Binding a Minibinder to a Thioesterase Domain

The surface covered by this binder was an exposed, glutamate-rich β-strand, together with a nearby helix and loops, on a thioesterase domain-containing protein from a Gammaproteobacteria bacterium. The binder was a minibinder of 93 residues. Every structure and binding effect described here was computed, and none was measured.

Target sequence: MTDPIPTASRIAREGFANHLGAELAEAETDRVVVRLPYREHLGVGRIHGGAISALVDIAATAAFWSYPDLPDTARGATVGFTINFLKLAVATDLSAEATVRRRGGTICTGNVSVTNADGDEVAVAVVTYKLSR

Starting binder sequence: HDLADEFSELQPELEREMRELVELIGEQTGVEVDFRLNLDPETGIGSFRFRLRRGDDEEEVVLAIAYDPDRFPDVEDFKRFLIRRAVRFVLNQ

In the starting model, the binder's third strand paired with the target strand, its Val62, Ala64 and Ala66 forming backbone hydrogen bonds with target Thr29, Ala27 and Ala25, respectively. All substitutions were in the binder. Each design was made from and compared with the running best, initially the starting sequence.

1. Glu60Ile and Leu63His changed the third strand, where Glu60 lay near the like-charged target Asp69 and Leu63 rested against target Glu28. The calculation showed no clear preference, and neither was kept. Ile60 contacted target Pro68, while His63 touched target Glu26 and Glu28 and hydrogen-bonded to the former. Binder Val62, however, lost its hydrogen bonds to target Thr29, so gains and losses may have cancelled.

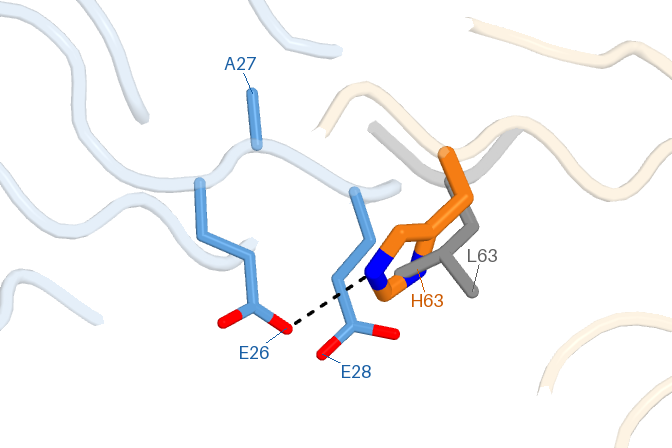
Leu63His beside target Glu26, Ala27 and Glu28, with the old side chain in gray, the new one in orange and target residues in blue. Here and below, any dashes link polar atoms that lie close in one sampled model; the text counts only contacts that most of the models share.

2. Ala64Thr replaced a small side chain that sat against target Ile5, at the position whose backbone paired with target Ala27. It was predicted to destabilize the complex and was dropped. The binder could no longer be placed reliably, possibly because a β-branched side chain needed more room than the site offered.

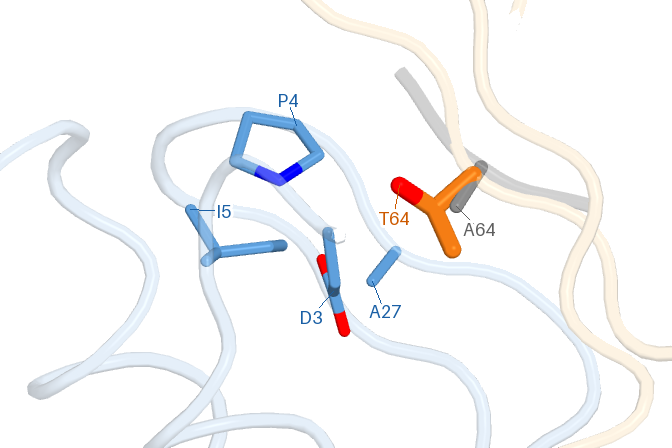
Ala64Thr with target Asp3, Pro4, Ile5 and Ala27.

3. Ala64Phe put an aromatic ring at the same position beside target Ile5 and Ala27. The calculation disfavored it, and no dependable binding arrangement emerged. Although phenylalanine generally suits nonpolar neighbors, its bulk probably kept the two backbones too far apart to pair.

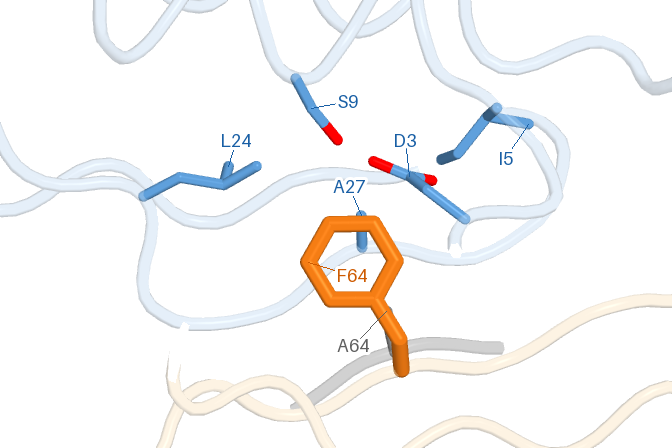
Ala64Phe among target Asp3, Ile5, Ser9, Leu24 and Ala27.

4. Phe81Tyr added a hydroxyl to a ring in the binder's second helix that only grazed target Glu26. This design was predicted to stabilize the complex and became the running best. Tyr81 formed a hydrogen bond with that glutamate. The likely benefit was a donor for a carboxylate already within reach, obtained without giving up the ring.

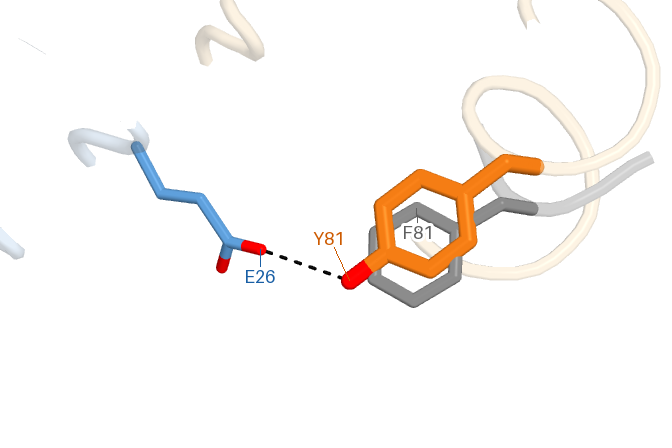
Phe81Tyr next to target Glu26.

5. Ile45Thr altered a second-strand residue in marginal contact with target Ile5, Ser9 and Leu24. It was strongly disfavored by the calculation. With the binder's placement uncertain, no new contacts could be assigned. The isoleucine may have sheltered a largely nonpolar patch or supported the binder's own fold, roles that a smaller, polar threonine would fill poorly.

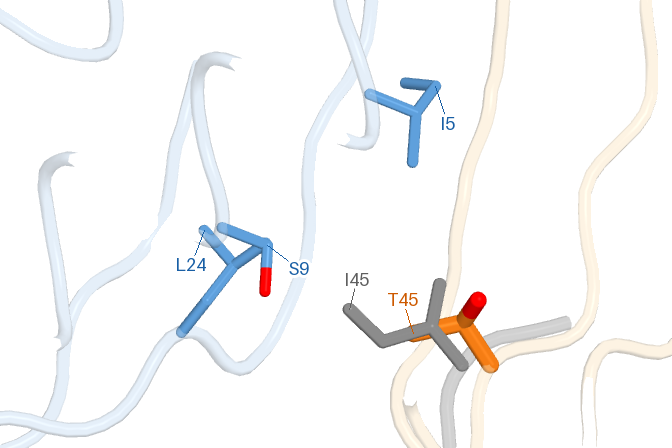
Ile45Thr with target Ile5, Ser9 and Leu24.

6. Phe89Asp exchanged a second-helix ring lying against target Glu28 for a short acidic side chain. The predicted effect was destabilizing, and the model gave no trustworthy binding geometry. Lost packing and repulsion between neighboring carboxylates were both plausible causes.

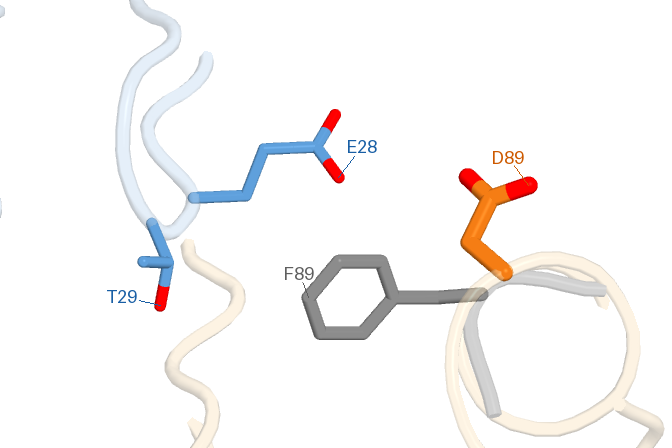
Phe89Asp near target Glu28 and Thr29.

7. Val62His and Ala64Ser were made together in the pairing strand. Besides forming backbone hydrogen bonds, both original residues touched target Ile5, and the valine also touched target Pro4. The calculation disfavored the pair and left the bound arrangement unresolved. Polar side chains probably suited this nonpolar patch less well, although neither substitution could be blamed individually.

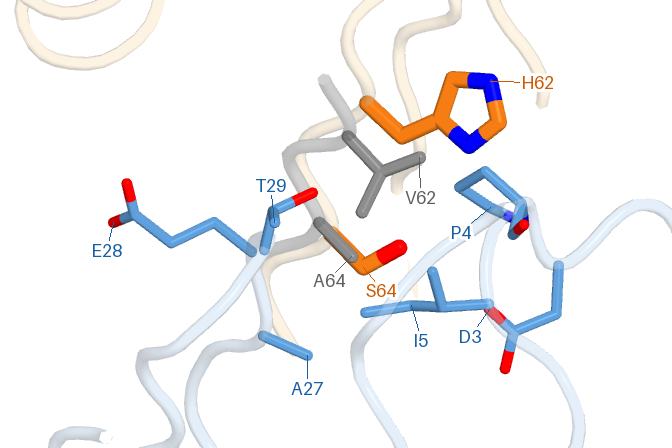
Val62His and Ala64Ser with target Pro4, Ile5, Ala27, Thr29 and their neighbors.

8. Ala66Leu enlarged a residue that both nestled against target Ala25 and paired with its backbone. This substitution was predicted to destabilize the complex. No reliable docking was found, which suggested that leucine might crowd this end of the paired strands.

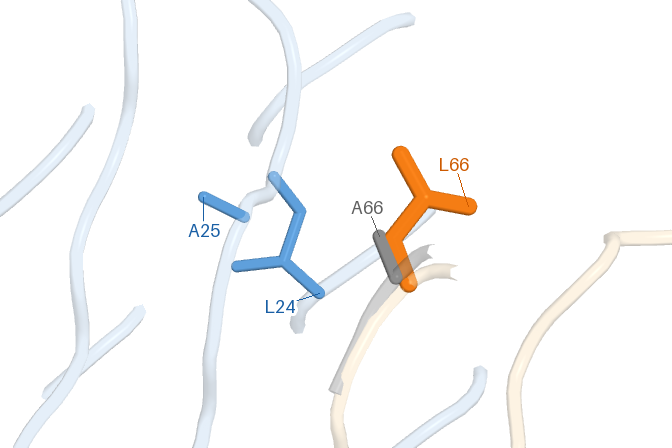
Ala66Leu beside target Leu24 and Ala25.

9. Glu6Phe changed a residue in the binder's first helix that had no persistent contact with the target. The design was disfavored by the calculation. Phe6 made no lasting contact either, while packing shifted elsewhere: binder Val62 gained target Pro68, for example, and binder Val61 lost target Thr29. These changes did not clearly explain the result.

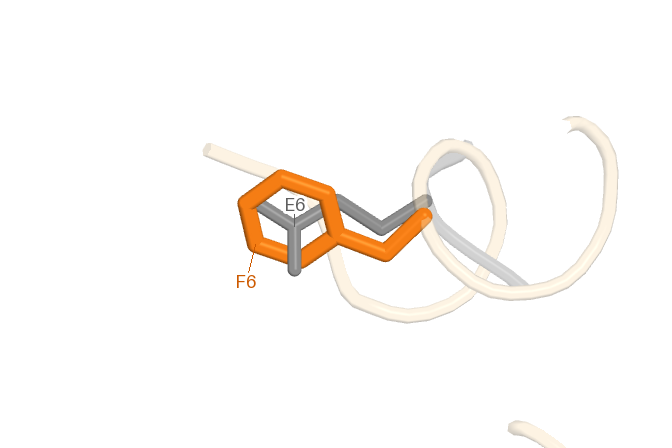
Glu6Phe, with no target residue close enough to be drawn.

10. Asp34Glu and Ala64Thr combined a first-strand position lacking a regular target partner with the alanine that met target Ile5 and Ala27. A large destabilization was predicted, and the binder's position was ill defined. Threonine had already been disfavored alone, so crowding was again a reasonable suspect, but the contribution of Asp34Glu was not isolated.

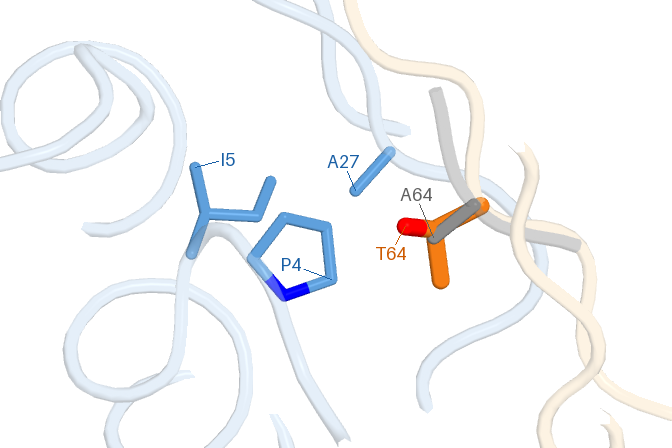
Ala64Thr with target Pro4, Ile5 and Ala27.

11. Leu63Val and Phe89Lys changed two residues near target Glu28. In the running best, Leu63 only brushed that glutamate and target Ala27, whereas Phe89 lay against the glutamate. The calculation favored this design, and both substitutions joined Tyr81 in the running best. Val63 and Lys89 both packed against target Glu28, and the lysine added a salt bridge to it and a hydrogen bond to the backbone of target Thr29. Charge complementarity and valine's preference for β-strands may both have helped, but their shares could not be separated.

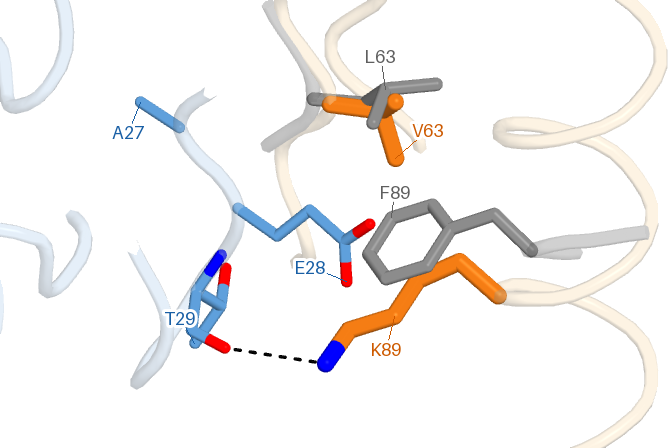
Phe89Lys and Leu63Val with target Ala27, Glu28 and Thr29.

12. Ser47Thr added a methyl group to a second-strand residue that made glancing contact with target Ile5. It was predicted to destabilize the complex greatly. Thr47 touched that isoleucine just as lightly, while binder Arg49 switched its salt bridge from target Asp69 to target Asp3 and binder Val61 lost contact with target Thr29. The contacts did not account for so large a penalty.

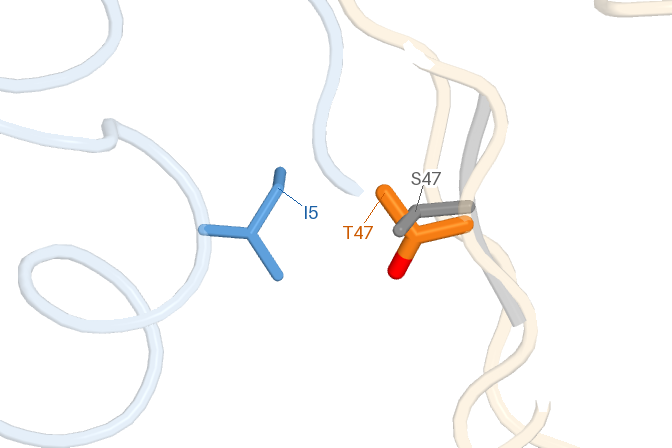
Ser47Thr next to target Ile5.

13. Glu60Arg reversed the charge of a residue that leaned on target Pro68 and sat close to target Asp69. Strongly favored by the calculation, this design became the running best. Arg60 kept the proline contact and formed a salt bridge with the aspartate. Binder Arg49 left that aspartate to pair with target Asp3 and pack against target Ile5. The gain probably came from turning repulsion into attraction and giving each aspartate its own arginine.

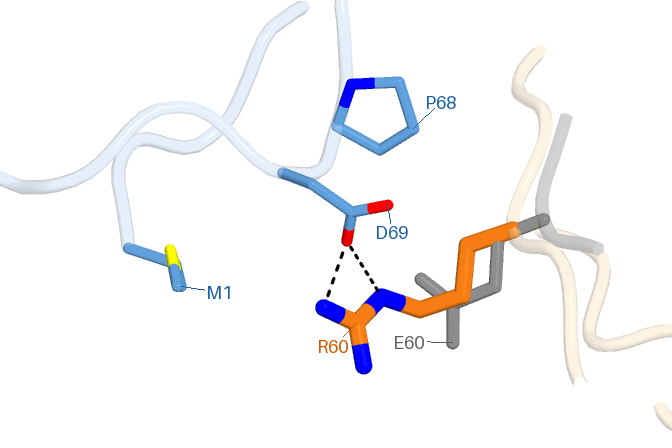
Glu60Arg with target Met1, Pro68 and Asp69.

14. Asp70Asn removed a negative charge from a binder loop position with no sustained target contact. Predicted stability was essentially unchanged, and the running best stood. Asn70 found no steady partner either, suggesting that this charge mattered little to the interface.

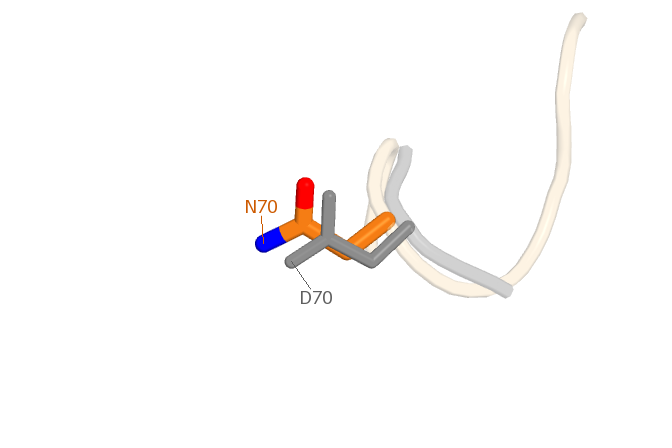
Asp70Asn, with no target residue within drawing distance.

15. Ala64Gly removed the methyl group that touched target Ile5, at the position paired with target Ala27. The calculation neither favored nor disfavored it appreciably, so alanine was retained. Gly64 preserved the backbone hydrogen bond but lost the side-chain contact. Target Ile5 also lost binder Arg49 as a neighbor and gained binder Ile45. Alongside the threonine and phenylalanine results, this implied that smallness mattered more here than the methyl itself.

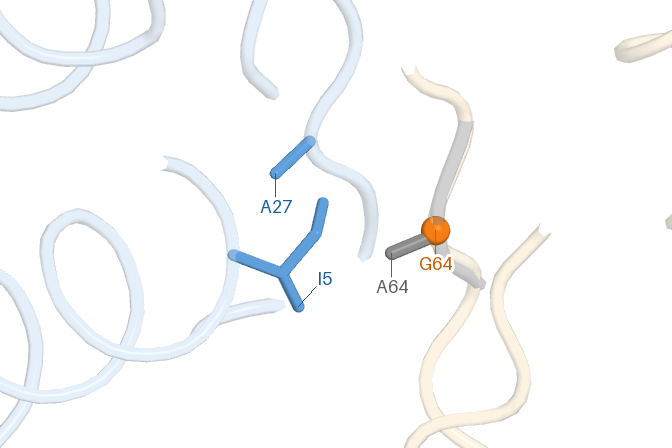
Ala64Gly beside target Ile5 and Ala27.

16. Arg60Pro replaced the arginine that contacted target Pro68 and formed a salt bridge with target Asp69. The calculation disfavored it heavily, and arginine stayed. Pro60 retained the packing but could not form the salt bridge, and binder Arg49 moved back from target Asp3 to target Asp69. Losing a charge pair was the likely cost, perhaps compounded by proline's poor fit in a β-strand.

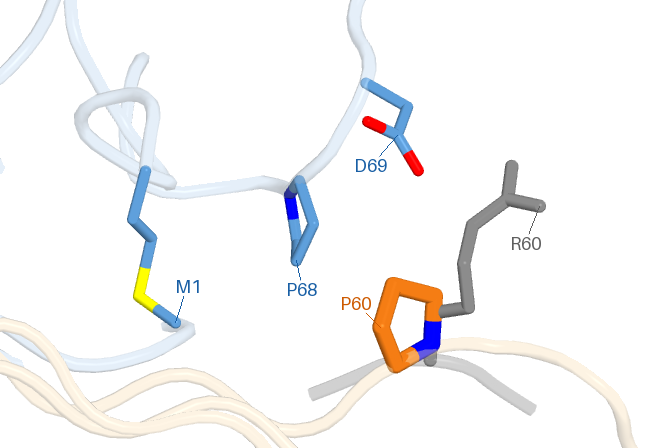
Arg60Pro with target Met1, Pro68 and Asp69.

The best design overall was design 13, which carried Glu60Arg, Leu63Val, Phe81Tyr and Phe89Lys. The calculation favored it over the start by a wide margin, and its interface was predicted with confidence.

Final binder sequence: HDLADEFSELQPELEREMRELVELIGEQTGVEVDFRLNLDPETGIGSFRFRLRRGDDEERVVVAIAYDPDRFPDVEDFKRYLIRRAVRKVLNQ

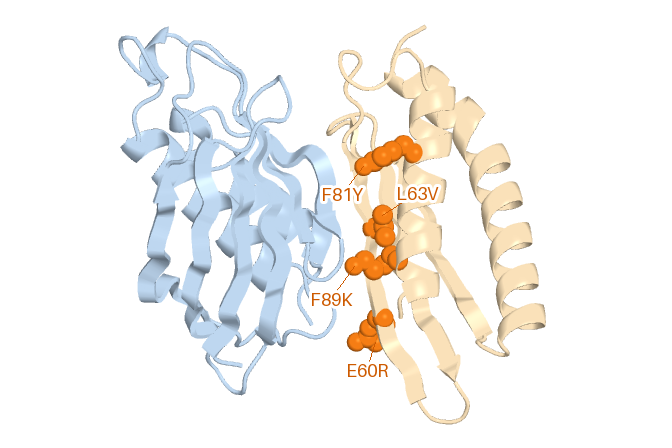
The whole final complex, with the target in pale blue, the binder in pale orange and the side chains that differ from the start as orange spheres.

Against this target, the predictions favored a binder strand paired through positions 62, 64 and 66 with target Thr29, Ala27 and Ala25. Its preferred side chains were compact and nonpolar: valine at 62, alanine or glycine at 64, and alanine at 66. Around this core, they favored positive charges and hydrogen-bond donors facing the target's acids. Binder Arg60 met target Asp69, binder Arg49 met target Asp3, binder Arg71 and Tyr81 met target Glu26, and binder Arg85 and Lys89, accompanied by Val63, met target Glu28.

The predictions argued against extra bulk at binder positions 64 and 66, polar replacements at 62 and 64 together, acids at 60 or 89, and proline at 60. They also favored leaving binder Ile45, Ser47 and Glu6 in place, since having little or no contact with the target did not make a position safe to change.